# Mutating a two-helix minibinder against Holliday junction resolvase

Target, Holliday junction resolvase: MFSNKKGYRVERKIRLMLSESGWHVIRSGGSLGEYDLIAFKRKKCVFFQVKSTSKKSLYYYGYSKPSFFGFPFLLVVDFGYGNIRILKPKKRVRSTEGEKFKEYLRKNT

Starting binder: MKTIYEELIEIIDEVIKTLIENQKAAEKSGKSKENEEIKKLIEALRKERKKLARILLELLDEEEKKEEKKQ

All structures and binding effects here were computed and would need confirming by experiment.

## The Phe69 loop and the strands around Phe40

Note on E34D: it weakened predicted affinity for the target. In the starting design, which served as the first baseline, binder Glu34 on helix 2 lay against the target's loop residue Phe69. Aspartate keeps the charge but is one carbon shorter. The mutant could not be placed reliably on the target, so the cause remained unclear.

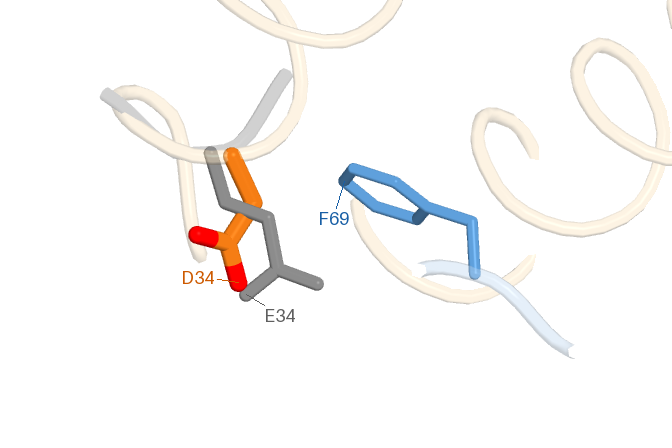
Binder mutation E34D beside target Phe69, with the old side chain in gray, the new one in orange and target residues in blue. Each close-up shows one of several predicted models, with close polar atoms joined by dashes; some don't hold up in repeat predictions, and the text doesn't count them.

I11P made predicted binding essentially no different. Binder Ile11, on helix 1, had rested against target Phe40 and Arg42, whereas proline only grazed Phe40. Since proline also tends to disrupt helices, the tolerance suggested that isoleucine had been contributing little. The baseline kept Ile11.

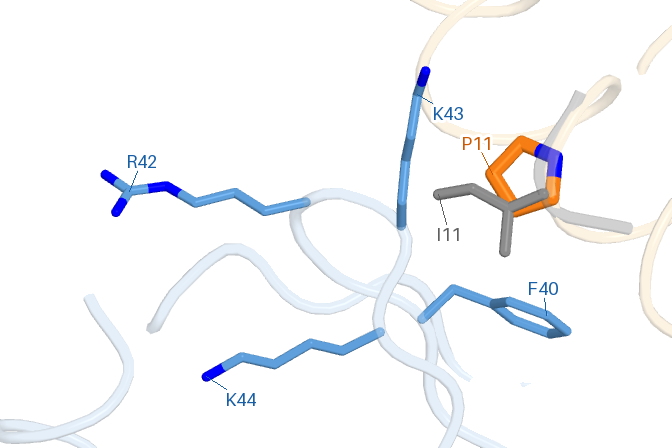
I11P near target Phe40, Arg42, Lys43 and Lys44.

The N22G+I38A+E48D mutant showed reduced binding in the prediction. In the baseline, binder Asn22 hydrogen-bonded to the backbone of target Phe69, binder Ile38 leaned on that same residue, and binder Glu48 hydrogen-bonded to target His24 while touching Ile26. Each mutation shortened or removed a side chain, but with no dependable model of the complex, none could be singled out.

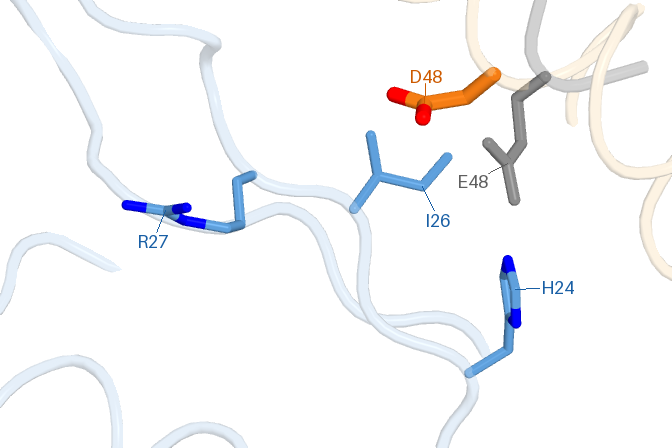
E48D, from the triple mutant, with target His24, Ile26 and Arg27.

The modelled interaction benefited greatly from A44V. Binder Ala44, on helix 2, had made no lasting contact, while valine just reached target Ile26, Arg27 and Ile38. Its extra methyl groups may have filled a gap beside the two isoleucines, although such light contacts hardly explained so large a gain, and binder Asn22 lost its hydrogen bond to Phe69. This mutant became the baseline.

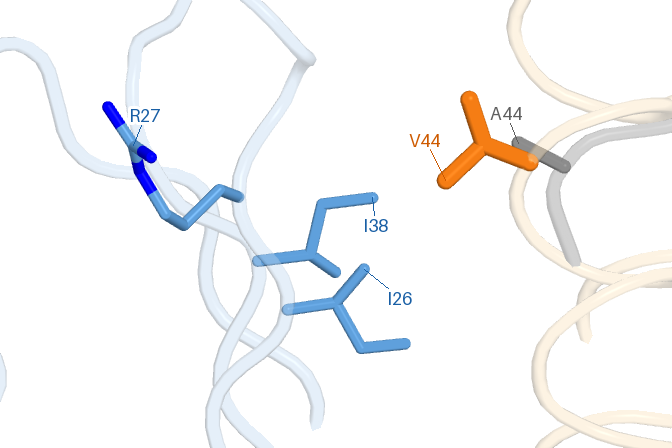
A44V facing target Ile26, Arg27 and Ile38.

As I read the prediction, I12L+I38P+E48V was a large loss for binding. Binder Ile12 had sat against target Phe40, binder Ile38 against Phe69, and binder Glu48 against His24 and Ile26. Valine cannot make the glutamate's hydrogen bond, and proline could have kinked helix 2. No credible bound arrangement emerged to distinguish these possibilities.

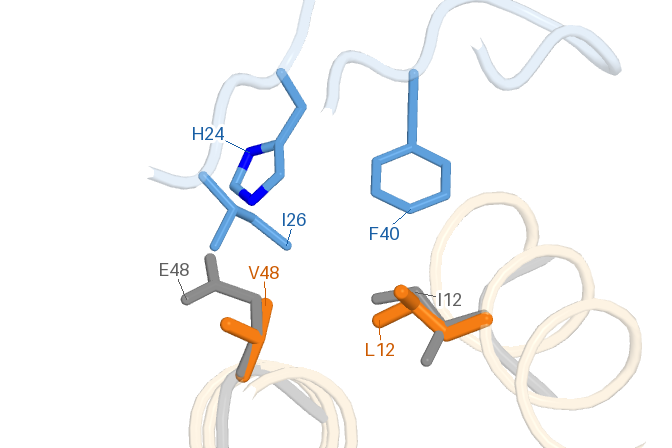
E48V and I12L overlaid on the baseline's pose, with target His24, Ile26 and Phe40.

Note on I38T: it lowered predicted affinity. Threonine at binder position 38 still met target Phe69, as isoleucine had. Around that ring, binder Leu41 gained a contact and binder Glu34 lost one. A polar hydroxyl may have been a poor match for the nonpolar aromatic surface, and the baseline stood.

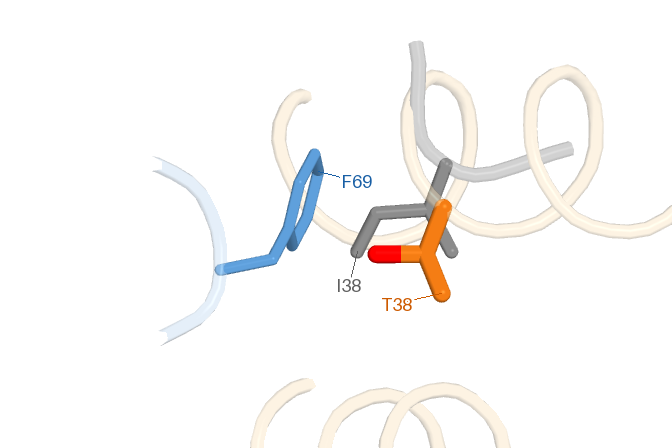
I38T next to target Phe69.

I12L on its own made predicted binding weaker. Leucine reached target Phe40 just as binder Ile12 had, but binder Leu45, on the other helix, lost touch with that ring. The two side chains are equal in size and differ in where they branch, so I inferred that shape mattered where both helices met Phe40.

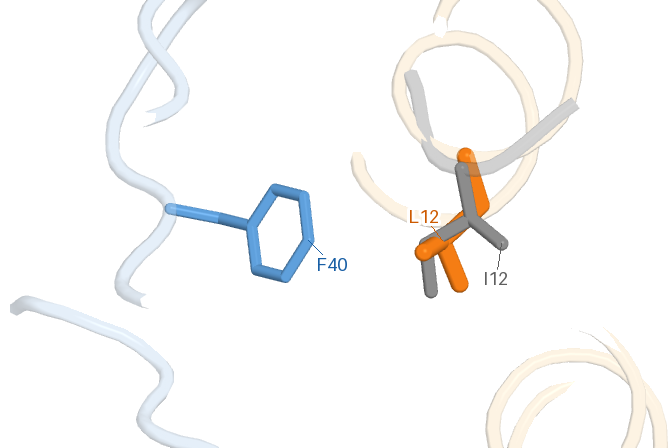
I12L against target Phe40.

The V15P+E37D+L45S mutant showed sharply reduced binding in the calculation and had no trustworthy placement. Binder Val15 had contacted target Cys45 and Phe71, binder Leu45 had contacted Phe40, and binder Glu37 had lain near the like charge of target Glu34. The mutations put proline in helix 1 and a small polar group by Phe40 while retaining the negative charge. Their separate effects were unknown.

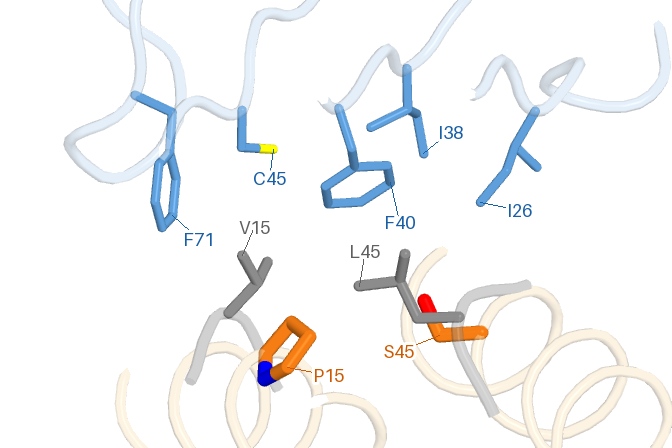
V15P and L45S overlaid on the baseline's pose, with target Ile26, Ile38, Phe40, Cys45 and Phe71.

The predicted interaction suffered badly with I12R. Binder Ile12 had offered target Phe40 a compact hydrocarbon surface, whereas arginine is long and charged and is costly to bury. The complex could not be modelled with any certainty. Together with the leucine result, this suggested that position 12 needed both nonpolar character and a particular shape.

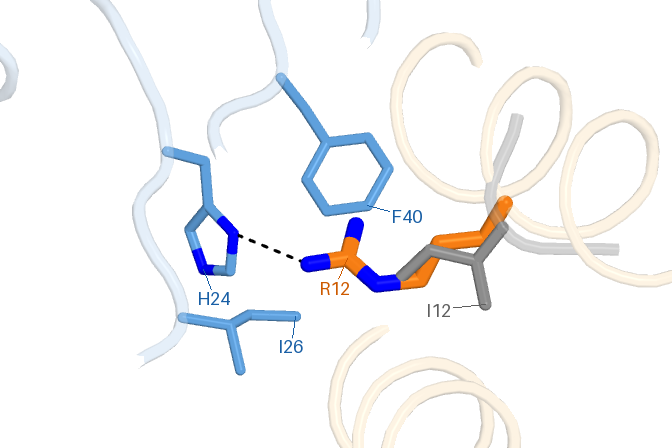
I12R among target His24, Ile26 and Phe40.

To my eye, L45H was a major loss for predicted binding. Binder Leu45 had been helix 2's contact with target Phe40. Histidine is flat and more polar, so it probably could not take over that nonpolar fit, though no reliable complex was available to show this. The baseline still carried only A44V.

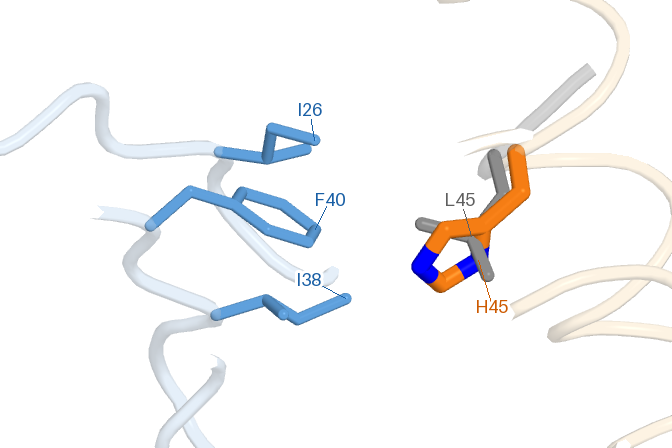
L45H overlaid on the baseline's pose, with target Ile26, Ile38 and Phe40.

## From His24 to the Lys43 loop

Note on L8K: it reduced computed affinity. Binder Leu8, early in helix 1, had rested on target His24, and lysine kept that contact while adding a hydrogen bond to it. Elsewhere, binder Ile11 picked up target Arg42 and binder Glu37 picked up Phe69, which binder Asn22 let go. The new bond may not have repaid the cost of drawing a charged group out of water.

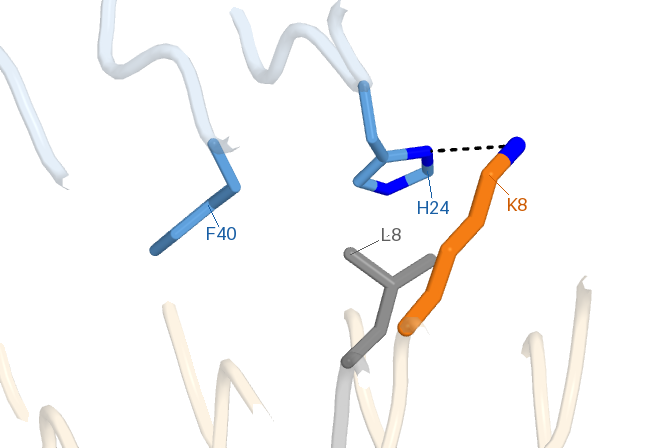
L8K with target His24 and Phe40.

E37M+V44I+E48A made modelled binding much weaker. Methionine removed binder Glu37's charge from beside target Glu34, isoleucine enlarged binder Val44 where it skimmed Ile26, Arg27 and Ile38, and alanine removed binder Glu48's ability to hydrogen-bond to His24. Crowding at position 44 or the missing bond could have been responsible, but the mutant's position on the target was too uncertain to tell.

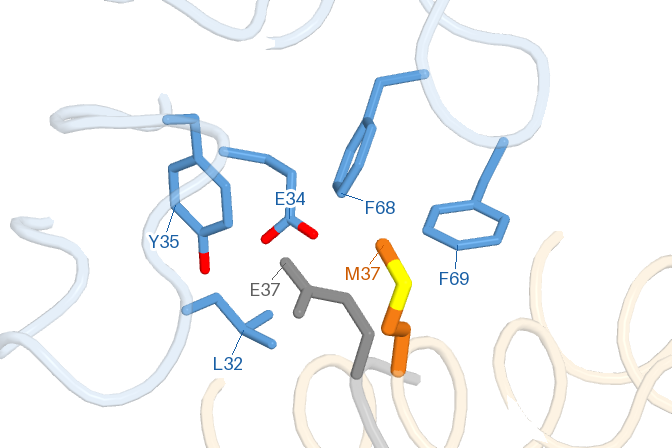
E37M, from the triple mutant, with target Leu32, Glu34, Tyr35, Phe68 and Phe69.

The I11Y mutant showed improved predicted binding. Binder Ile11 had been touching target Phe40 and Lys43. Tyrosine kept both, extended to Lys44 and Cys45, and hydrogen-bonded to the backbone of Lys43. A broad ring with a polar tip seemed well suited to this junction of loop and strand.

Other contacts shifted too: binder Leu8 reached Phe40, binder Glu37 reached Phe69, and binder Asn22 exchanged its packing against Phe69 for a hydrogen bond to that residue's backbone. The baseline became I11Y+A44V.

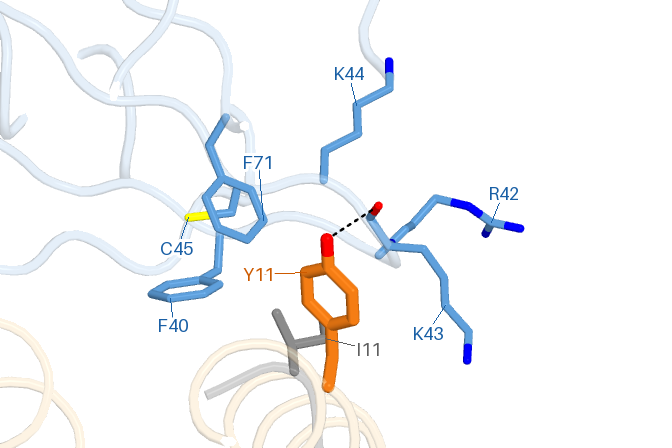
I11Y with target Phe40, Arg42, Lys43, Lys44, Cys45 and Phe71.

The computed interaction suffered heavily with L8V+V15A+L45E. Binder Leu8 had covered target His24 and Phe40, binder Val15 had met Phe71, and binder Leu45 had met Phe40. Shrinking the first two and charging the third plausibly eroded the nonpolar face of the binder. No convincing bound structure was obtained, and the loss could not be assigned to any one mutation.

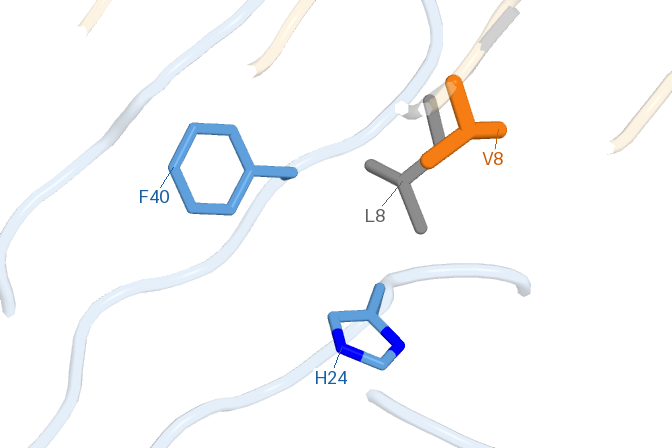
L8V, from the triple mutant, overlaid on the baseline's pose with target His24 and Phe40.

The way I saw it, Y11M was a large loss for predicted binding. Methionine reached the same target residues as binder Tyr11, namely Phe40, Lys43, Lys44 and Cys45, but made no hydrogen bond to the Lys43 backbone. Binder Leu8 also lost Phe40, and binder Leu52 lost His24. Reach alone appeared insufficient, pointing to tyrosine's hydroxyl, its rigid ring, or both. Tyr11 stayed.

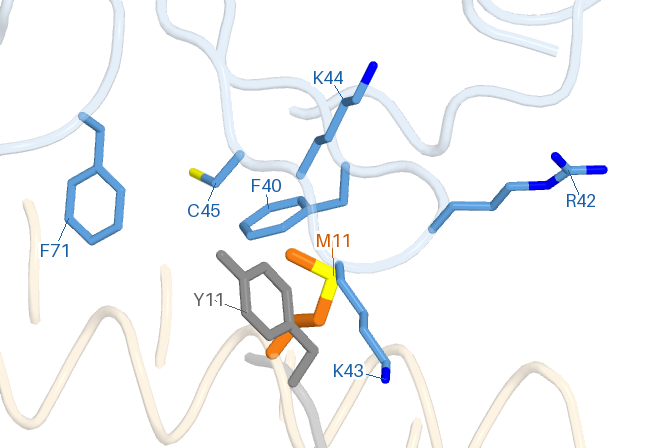
Y11M with target Phe40, Arg42, Lys43, Lys44, Cys45 and Phe71.

## Helix 2 along Phe68 and Phe69

Note on L41I: it left predicted affinity about as it was. Binder Leu41 had contacted target Phe47, and isoleucine added Tyr35, Phe68 and Phe69, while binder Leu19 gained Phe71. Either nonpolar isomer apparently suited this aromatic patch, and touching more residues brought no clear advantage. The baseline kept leucine.

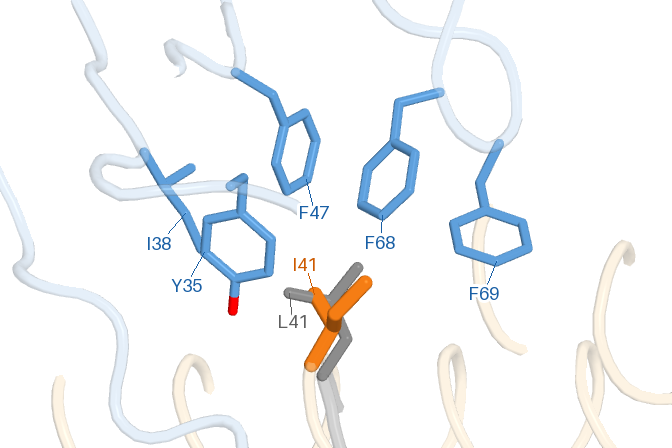
L41I among target Tyr35, Ile38, Phe47, Phe68 and Phe69.

E34D, tried now on the I11Y+A44V baseline, made no real difference to modelled binding. Binder Asp34 stayed against target Phe69, as glutamate had. Binder Leu41 gained Phe68, while binder Leu19 lost Phe69 and binder Glu48 no longer nestled against His24. The same mutation had been unfavorable in the starting design, so the improved interface may have depended less on this position. It was not adopted here.

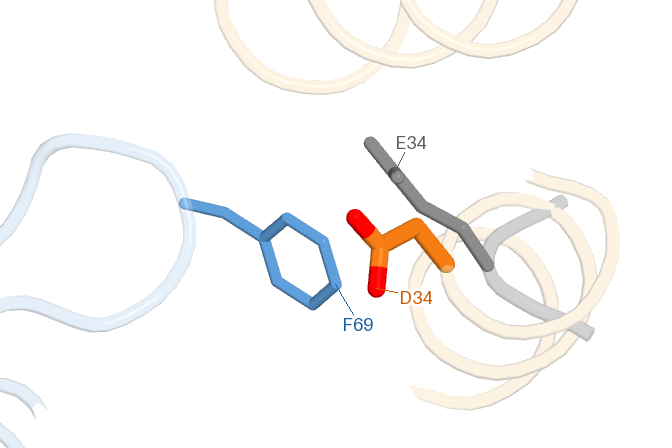
E34D in the I11Y+A44V background, beside target Phe69.

The E34D+E37M+I38A mutant showed improved binding in the prediction and became the baseline. Binder Glu37 had touched target Phe69 while sitting close to the negative charge of target Glu34. Methionine removed that likely repulsion and spread across Leu32, Glu34, Phe68 and Phe69. Binder Ala38 kept isoleucine's contact with Phe69, while binder Asp34 only brushed it. Binder Lys33 formed a salt bridge with target Glu34, and binder Asn22 and Leu41 settled against Phe69 and Phe68, respectively.

Because E34D alone had been neutral on this baseline, the gain probably involved E37M, I38A or the combination, but neither was tested alone. Both had also appeared in unfavorable triple mutants, a reminder that a combination's result says little about each member.

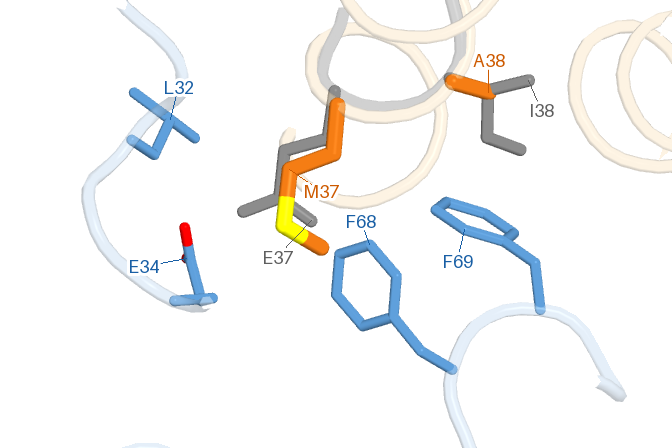
E37M and I38A with target Leu32, Glu34, Phe68 and Phe69.

## The interface as a whole

The best design overall was I11Y+E34D+E37M+I38A+A44V. It was predicted to bind far better than the starting design, and its interface was modelled with confidence.

Final binder: MKTIYEELIEYIDEVIKTLIENQKAAEKSGKSKDNEMAKKLIEVLRKERKKLARILLELLDEEEKKEEKKQ

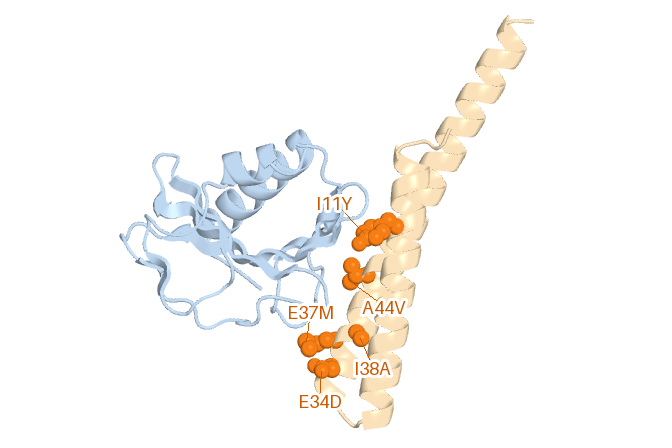
The final complex, with the target in pale blue, the binder in pale orange and side chains that differ from the start as orange spheres.

The predictions favored a closely fitted nonpolar surface around target Phe40, supplied by binder Leu8, Tyr11, Ile12, Val15 and Leu45. Position 12 preferred isoleucine even to leucine. At position 11 they favored tyrosine, which lay along the Lys43 to Cys45 stretch and hydrogen-bonded to the target backbone. Position 44 did much better with valine than alanine, although its contacts were marginal.

The target's aromatic patch of Phe47, Phe68, Phe69 and Phe71 was served mainly by nonpolar side chains: binder Val15, Leu19, Met37, Ala38 and Leu41, flanked by Thr18 and Asn22. Leucine and isoleucine were about equally acceptable at position 41. Beside target Glu34, the favored arrangement had an uncharged residue at binder position 37 and lysine at 33, though it was only tested as part of a combination. At the other end, binder Glu48 hydrogen-bonded to target His24, with Leu8 and Leu52 alongside. Every mutant that replaced Glu48 fared worse, but always with other mutations present.

The predictions argued against charge at binder positions 8 and 12, histidine at 45, threonine at 38, and exchanging Tyr11 for a flexible side chain without its hydroxyl. Overall, they favored matching shape and polarity to each patch over simply adding contacts.